Interviewer: How does a nanobody grip a surface where greasy side chains lie beside polar groups that must give up water to be buried? That is the problem on our target, a nucleic acid-binding protein from Pseudanabaena.

Target sequence: MSLWILDTNHIRYLQNSHPNILKRLVVANPKDVAITDITAEEQIRGWLKFMDVKSERCVWAYKGFRDTLAYLGTINILNFDENAYQIYLDLKKQLTNRVGTKDLQIAAIALSVGGIVVTSNYKDFGQVPNLPIEDWTL

Starting nanobody: QVQLQESGGGLVQPGGSLRLSCAASGSTSSINIMGWYRQAPGKQRELVAAINSGGKIYYADSVKGRFTISRDNAKNTVYLQMNSLKPEDTAVYYCTALLHYFVGFYWGQGTQVTVSS

Modelled complex:
Amino acid sequence: MSLWILDTNHIRYLQNSHPNILKRLVVANPKDVAITDITAEEQIRGWLKFMDVKSERCVWAYKGFRDTLAYLGTINILNFDENAYQIYLDLKKQLTNRVGTKDLQIAAIALSVGGIVVTSNYKDFGQVPNLPIEDWTL
Amino acid sequence: QVQLQESGGGLVQPGGSLRLSCAASGSTSSINIMGWYRQAPGKQRELVAAINSGGKIYYADSVKGRFTISRDNAKNTVYLQMNSLKPEDTAVYYCTALLHYFVGFYWGQGTQVTVSS
């Protein structure tokens, strides 16, 4: 039983109807597909910048925020918990500044649960030892 | 939650046509992608066609030129016009929907399409 953890870029590609990602999702069980708290945070943060009552786009921004909350309530979101945190600290020590903080957190979550990171950023994630990686854009 | 209801399947002769419909109900306000997959007995599910809220369309190579997907966003309904049907198109056809920001499909109950003399 595989657990596929999509990175933030794959979510954006899916939202733009990327055909190869759509083909993979059609055959996947939804319980076996997840994102991380890191990606959830990025989705929410993207809306917070526009939620300003003085902006002409205020209503659109609050609608987008609400839609994002509803979306996040329907998917499997993996926590950056104590186990992932300890793995993150080990990875940071091993890799120093070679991989960005958010990517290390995603990798640490994936290692903690035995999941597969779904990403096109093999340059960074490929540096993480023993991390299974797939690219659903191919 | 989103519920999907397919209709329009049936038995048709080779070369014939059918039009499938799928209406979405429930929490539909953020549906981005609607589409169709099919599954013949003993085979993997195959994505047939998909259309997003902006009108961007995907077709499987096996159906290009013969099938046309369209969408009524106000009714949250997707249509699949299937022309020049072949015996190979025989399958259960399932409607799918995906929200703007989500990984996972809502699925319908399916409608049988049978192409036979």

Designer: Every structure and outcome here is a computed prediction, not an assay measurement. Numbering runs sequentially along each chain, without an antibody scheme. Each design is compared with the working design, the best so far.

Interviewer: Binder Asn52, in CDR2, hydrogen-bonds to target Ser17. Is p.Asn52Leu predicted to compromise binding?

Designer: Yes, it is. No reliable binding arrangement emerges. Leucine is similar in size but has no polar tip, so it probably leaves the serine without a partner.

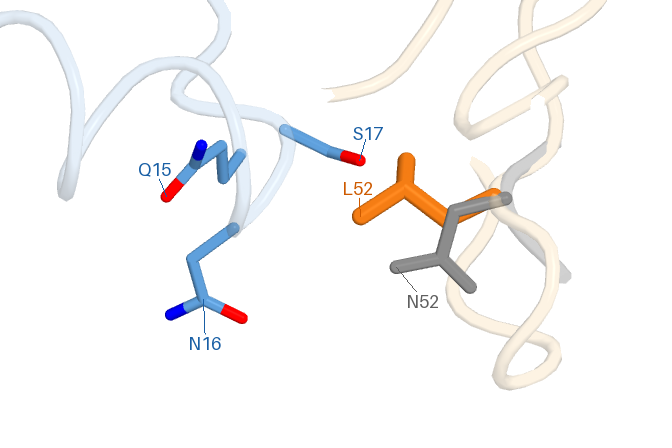
The p.Asn52Leu variant, laid onto the earlier pose near target Gln15, Asn16 and Ser17, with the old side chain gray, the new one orange and target residues blue. Each close-up shows one of several predicted models, with close polar atoms joined by dashes; the text counts only contacts that most of the models share.

Interviewer: Binder Tyr106, in CDR3, grazes target Thr74. What is the predicted impact of p.Tyr106Leu?

Designer: Binding is essentially unaffected. Leucine makes no lasting contact, and binder Ser30 loses its hydrogen bond to target Asp67. Neither that bond nor the ring seems essential.

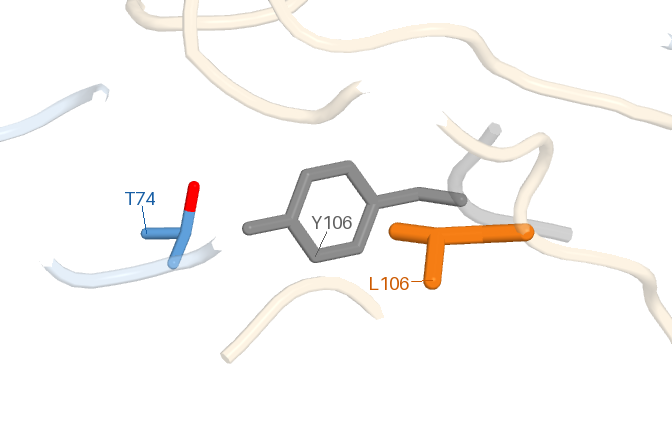
The p.Tyr106Leu substitution beside target Thr74.

Interviewer: Binder Tyr101, in CDR3, brushes target Gln15, Thr68 and Tyr71. Does p.Tyr101Phe tend to improve or spoil modelled binding?

Designer: It seems to do neither. Phenylalanine rests against target Gln43 and Trp47, suggesting that the hydroxyl is dispensable.

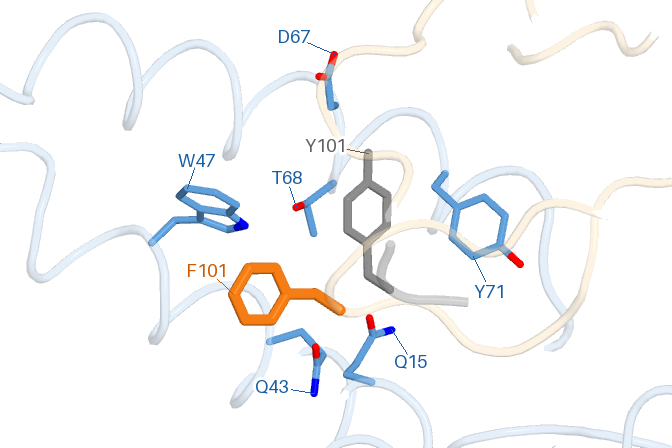
The p.Tyr101Phe substitution near target Gln43, Trp47 and Tyr71.

Interviewer: Binder Phe102, in CDR3, lies against target Tyr71, Thr74 and Ile75. How does p.Phe102Leu alter the computed interaction?

Designer: It leaves it about the same. Leucine only skims those residues, and binder Ser30 again releases target Asp67. The ring's packing apparently contributes little.

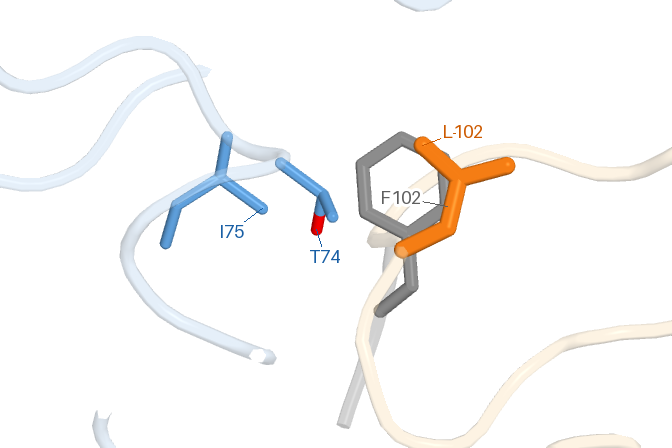
The p.Phe102Leu substitution near target Thr74 and Ile75, with the old binder laid onto the new pose.

Interviewer: Binder Ala50, in CDR2, just reaches target Leu22. Is p.Ala50Lys expected to bind more strongly or more weakly?

Designer: More weakly, and its placement becomes uncertain. A long, charged side chain probably fits poorly beside that hydrophobic leucine.

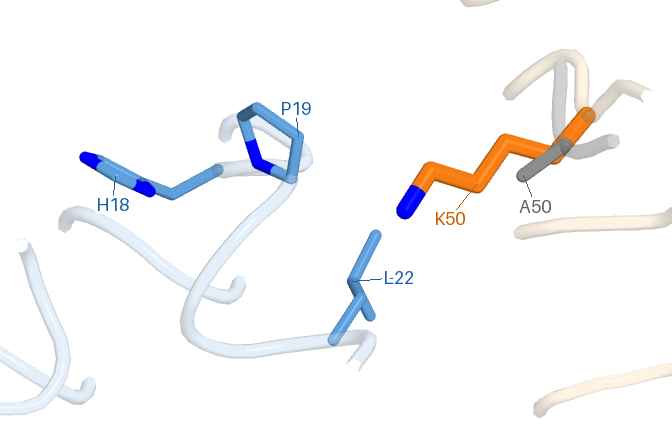
The p.Ala50Lys substitution near target His18, Pro19 and Leu22.

Interviewer: Back to binder Tyr101, lightly touching target Gln15, Thr68 and Tyr71. Does p.Tyr101Asp compromise predicted binding?

Designer: Yes, and no dependable complex forms in the model. Since phenylalanine is tolerated, losing the ring may be the trouble, or placing a negative charge near target Asp67.

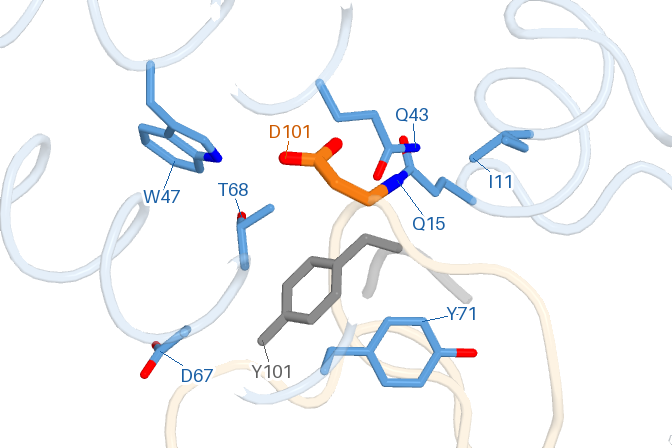
The p.Tyr101Asp substitution near target Trp47, Asp67 and Tyr71.

Interviewer: Binder Leu98, in CDR3, sits against target Leu14. What does p.Leu98Gly do to computed binding strength?

Designer: Very little. Glycine has no stable contact, but binder Phe105 now reaches target Leu14, which may compensate.

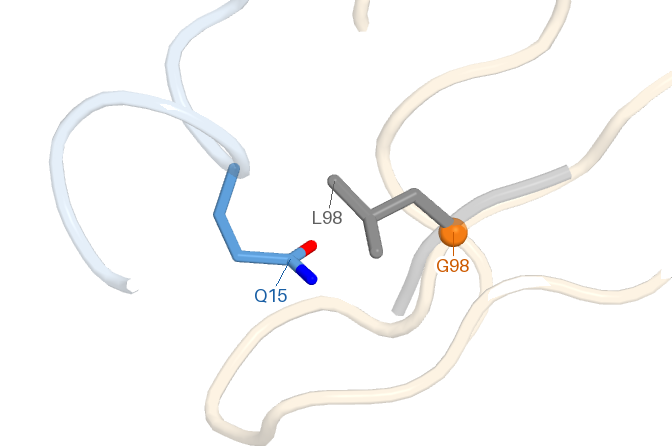
The p.Leu98Gly substitution near target Gln15, with the old binder laid onto the new pose.

Interviewer: Return to binder Asn52 and its bond to target Ser17. Would p.Asn52Asp improve or spoil predicted binding?

Designer: Neither, apparently. Aspartate retains the bond, although binder Ser30 lets go of target Asp67 and binder Phe105 of target Leu22. Set beside leucine, this suggests that hydrogen bonding matters here and a negative charge is acceptable.

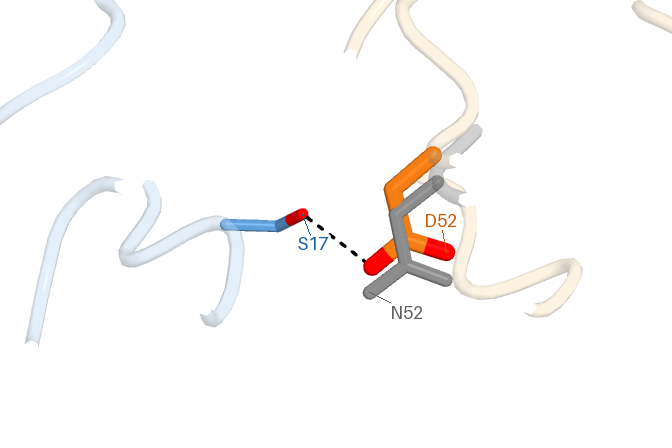
The p.Asn52Asp substitution beside target Ser17.

Interviewer: Take binder Leu98 again, resting on target Leu14. How does p.Leu98Ala change the modelled interaction?

Designer: It is effectively unaltered. Alanine also loses the contact, this time with no replacement, so the leucine probably carries little load. The starting nanobody remains the working design.

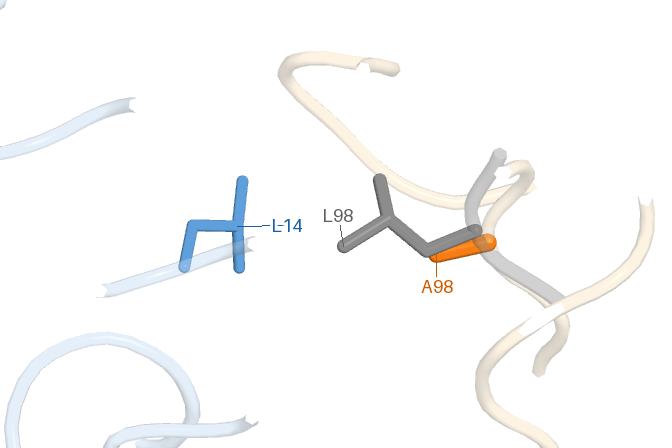
The p.Leu98Ala substitution beside target Leu14.

Interviewer: Binder Gly104, in CDR3, has only a glancing contact with target Leu25. Is p.Gly104Tyr a stronger or weaker predicted binder?

Designer: A stronger one, and it becomes the working design. The ring settles against target Pro30 and Ile75, probably covering surface that glycine leaves bare. Binder Asn32 and the backbone of binder Leu99 gain hydrogen bonds to target Gln15, while binder Ile33 leaves target Ser17.

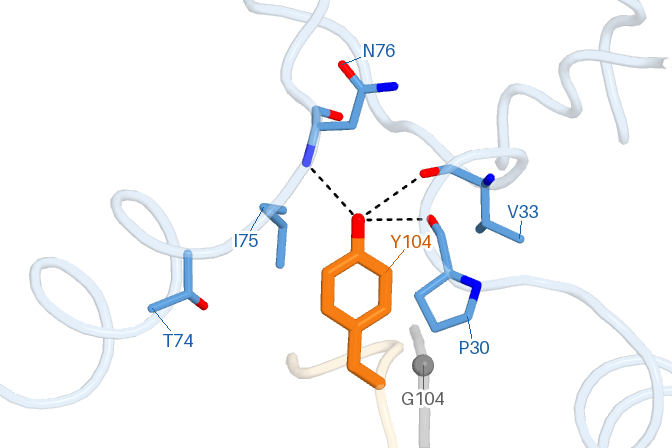
The p.Gly104Tyr substitution near target Pro30, Val33, Ile75 and Asn76.

Interviewer: Binder Lys56, in CDR2, hydrogen-bonds to the backbone of target Asn16. Is p.Lys56Gly expected to compromise binding?

Designer: Yes, severely. The model finds no convincing way to dock it. Glycine cannot reach across to that backbone, and its flexibility may also loosen the loop.

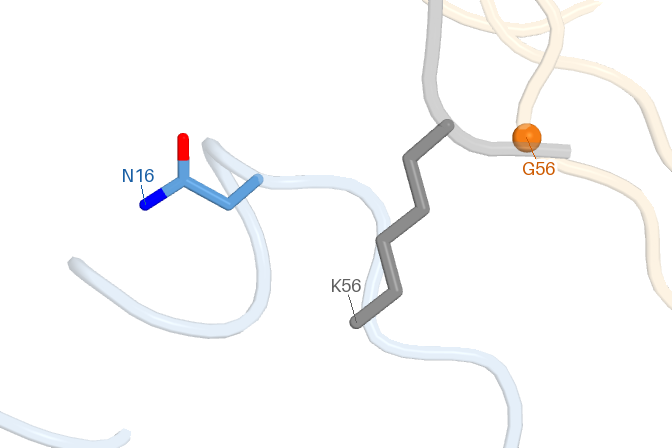
The p.Lys56Gly substitution beside target Asn16.

Interviewer: Binder Tyr58, also in CDR2, leans on target Pro19. What is the computed impact of p.Tyr58Arg?

Designer: Binding strength decreases, and the pose is uncertain. Aromatic rings stack well on proline; arginine probably makes a poorer cover and brings positive charge near target Lys23.

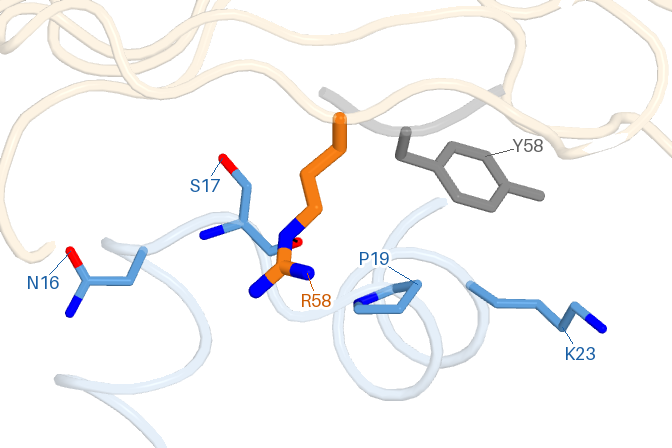
The p.Tyr58Arg substitution near target Pro19 and Lys23.

Interviewer: The backbone of binder Leu99, in CDR3, hydrogen-bonds to target Gln15. Does p.Leu99Tyr tend to improve or spoil modelled binding?

Designer: It tends to spoil it. Tyrosine meets target Tyr71, but the backbone bond disappears and binder Val103 loses target Ile11. The larger ring may shift the loop out of place.

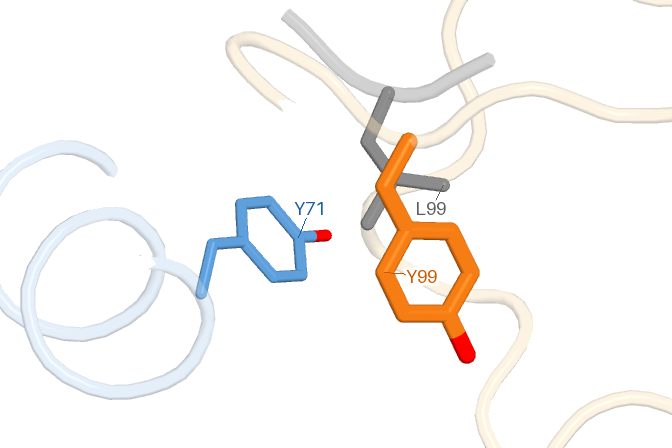
The p.Leu99Tyr substitution beside target Tyr71.

Interviewer: That same binder Val103, in CDR3, nestles against target Leu6, Ile11 and Leu14. How does p.Val103Ile alter the predicted interaction?

Designer: The interaction is enhanced, so isoleucine joins Tyr104 in the working design. It keeps all those contacts and adds target Ile75. The extra carbon probably fills this hydrophobic pocket more fully while preserving valine's branched shape.

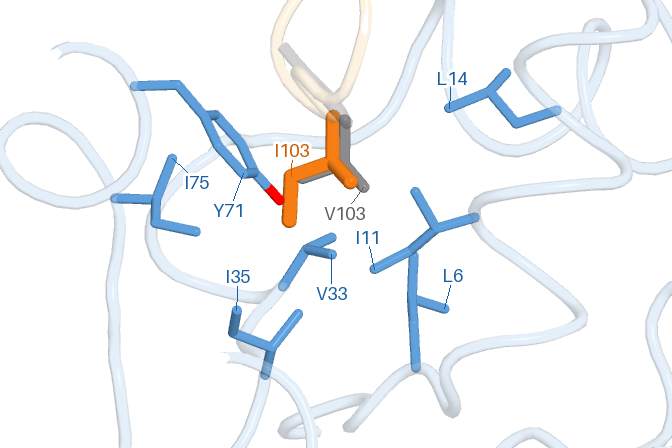
The p.Val103Ile substitution among target Leu6, Ile11, Leu14 and Ile75.

Interviewer: Binder Phe102 now touches target Tyr71 and bonds through its backbone to target Gln15. Should p.Phe102Asn bind more strongly or more weakly in the model?

Designer: Much more strongly, and it enters the working design. Asparagine preserves both contacts and adds a hydrogen bond to target Thr74. Binder Tyr101 also gains packing against target Asp67, which loses its bond to binder Ser30. The threonine probably benefits from a polar partner, something neither phenylalanine nor leucine supplies.

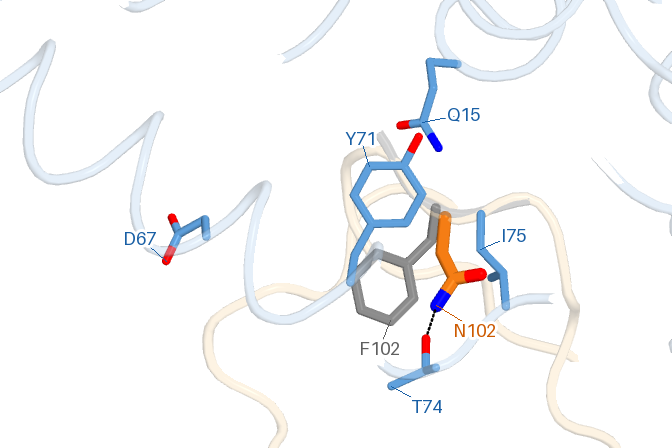
The p.Phe102Asn substitution near target Gln15, Tyr71 and Thr74.

Interviewer: Binder Tyr104 now lies against target Pro30, Val33 and Ile75, and hydrogen-bonds to the backbones of target Pro30, Val33 and Asn76. Does p.Tyr104Trp compromise computed binding?

Designer: Yes, greatly. Tryptophan touches target Asn29, Pro30 and Val33 but makes none of those bonds. Binder Ile33, Arg45 and Leu47 also lose target Leu22, Val27 and Val26, respectively. The bulkier ring, lacking a hydroxyl, may pry the interface apart.

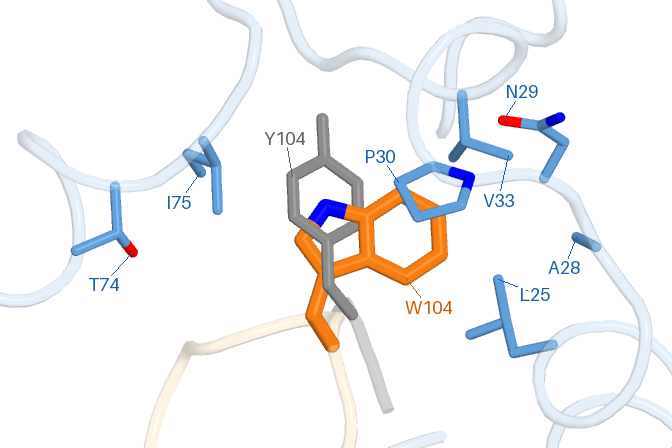
The p.Tyr104Trp substitution near target Asn29, Pro30, Val33 and Ile75.

Interviewer: Starting again from binder Tyr104, with its ring packing and backbone partners, what is the predicted impact of p.Tyr104Arg?

Designer: Binding strength decreases. Arginine bonds to the backbone of target Thr74 but gives up tyrosine's contacts. Binder Tyr101 also loses target Asp67, and binder Trp107 loses target Val26. Length and polarity alone seem no substitute for a ring with a well-placed hydroxyl.

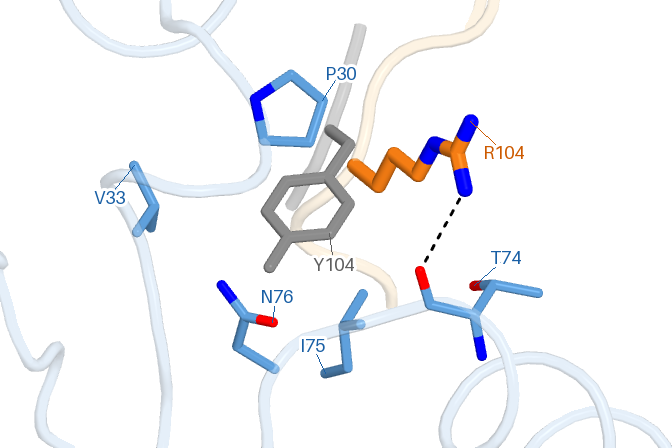
The p.Tyr104Arg substitution near target Pro30, Thr74 and Asn76.

Interviewer: Which design comes out best overall?

Designer: The one carrying p.Phe102Asn+p.Val103Ile+p.Gly104Tyr. It is predicted to bind far better than the start, with a confidently modelled interface.

Final nanobody: QVQLQESGGGLVQPGGSLRLSCAASGSTSSINIMGWYRQAPGKQRELVAAINSGGKIYYADSVKGRFTISRDNAKNTVYLQMNSLKPEDTAVYYCTALLHYNIYFYWGQGTQVTVSS

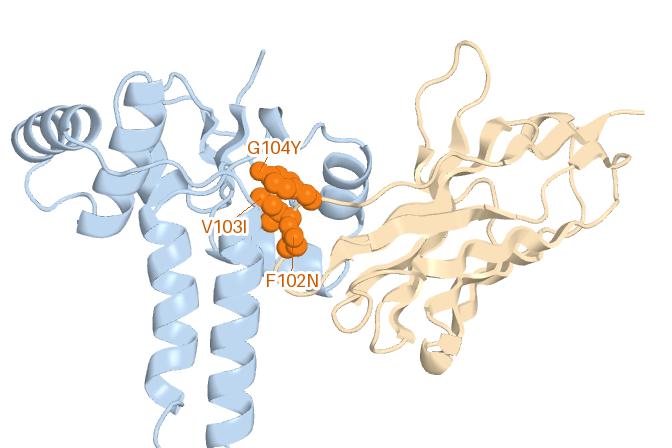
The final complex, with the target pale blue, the binder pale orange and side chains that differ from the start as orange spheres.

Interviewer: So what does this target want from a binder?

Designer: The predictions favor a CDR3 matched to neighboring patches of different chemistry. Binder Asn102 offers a small polar partner to target Thr74. Binder Ile103 fills the hydrophobic pocket of target Leu6, Ile11, Leu14 and Ile75. Binder Tyr104 combines ring packing with bonds to the target backbone.

In CDR2, they favor a hydrogen-bonding group at binder position 52, lysine at 56 and tyrosine at 58. Binder Leu47, Phe105 and Trp107 cover the patch around target Val26, though no substitution tests them. Binder positions 98 and 106 tolerate smaller side chains, and 101 accepts phenylalanine or tyrosine.

On the binder, the predictions argue against lysine at 50, leucine at 52, glycine at 56, arginine at 58, tyrosine at 99, aspartate at 101, and tryptophan or arginine at 104. They favor added bulk only where it fits while preserving nearby hydrogen bonds.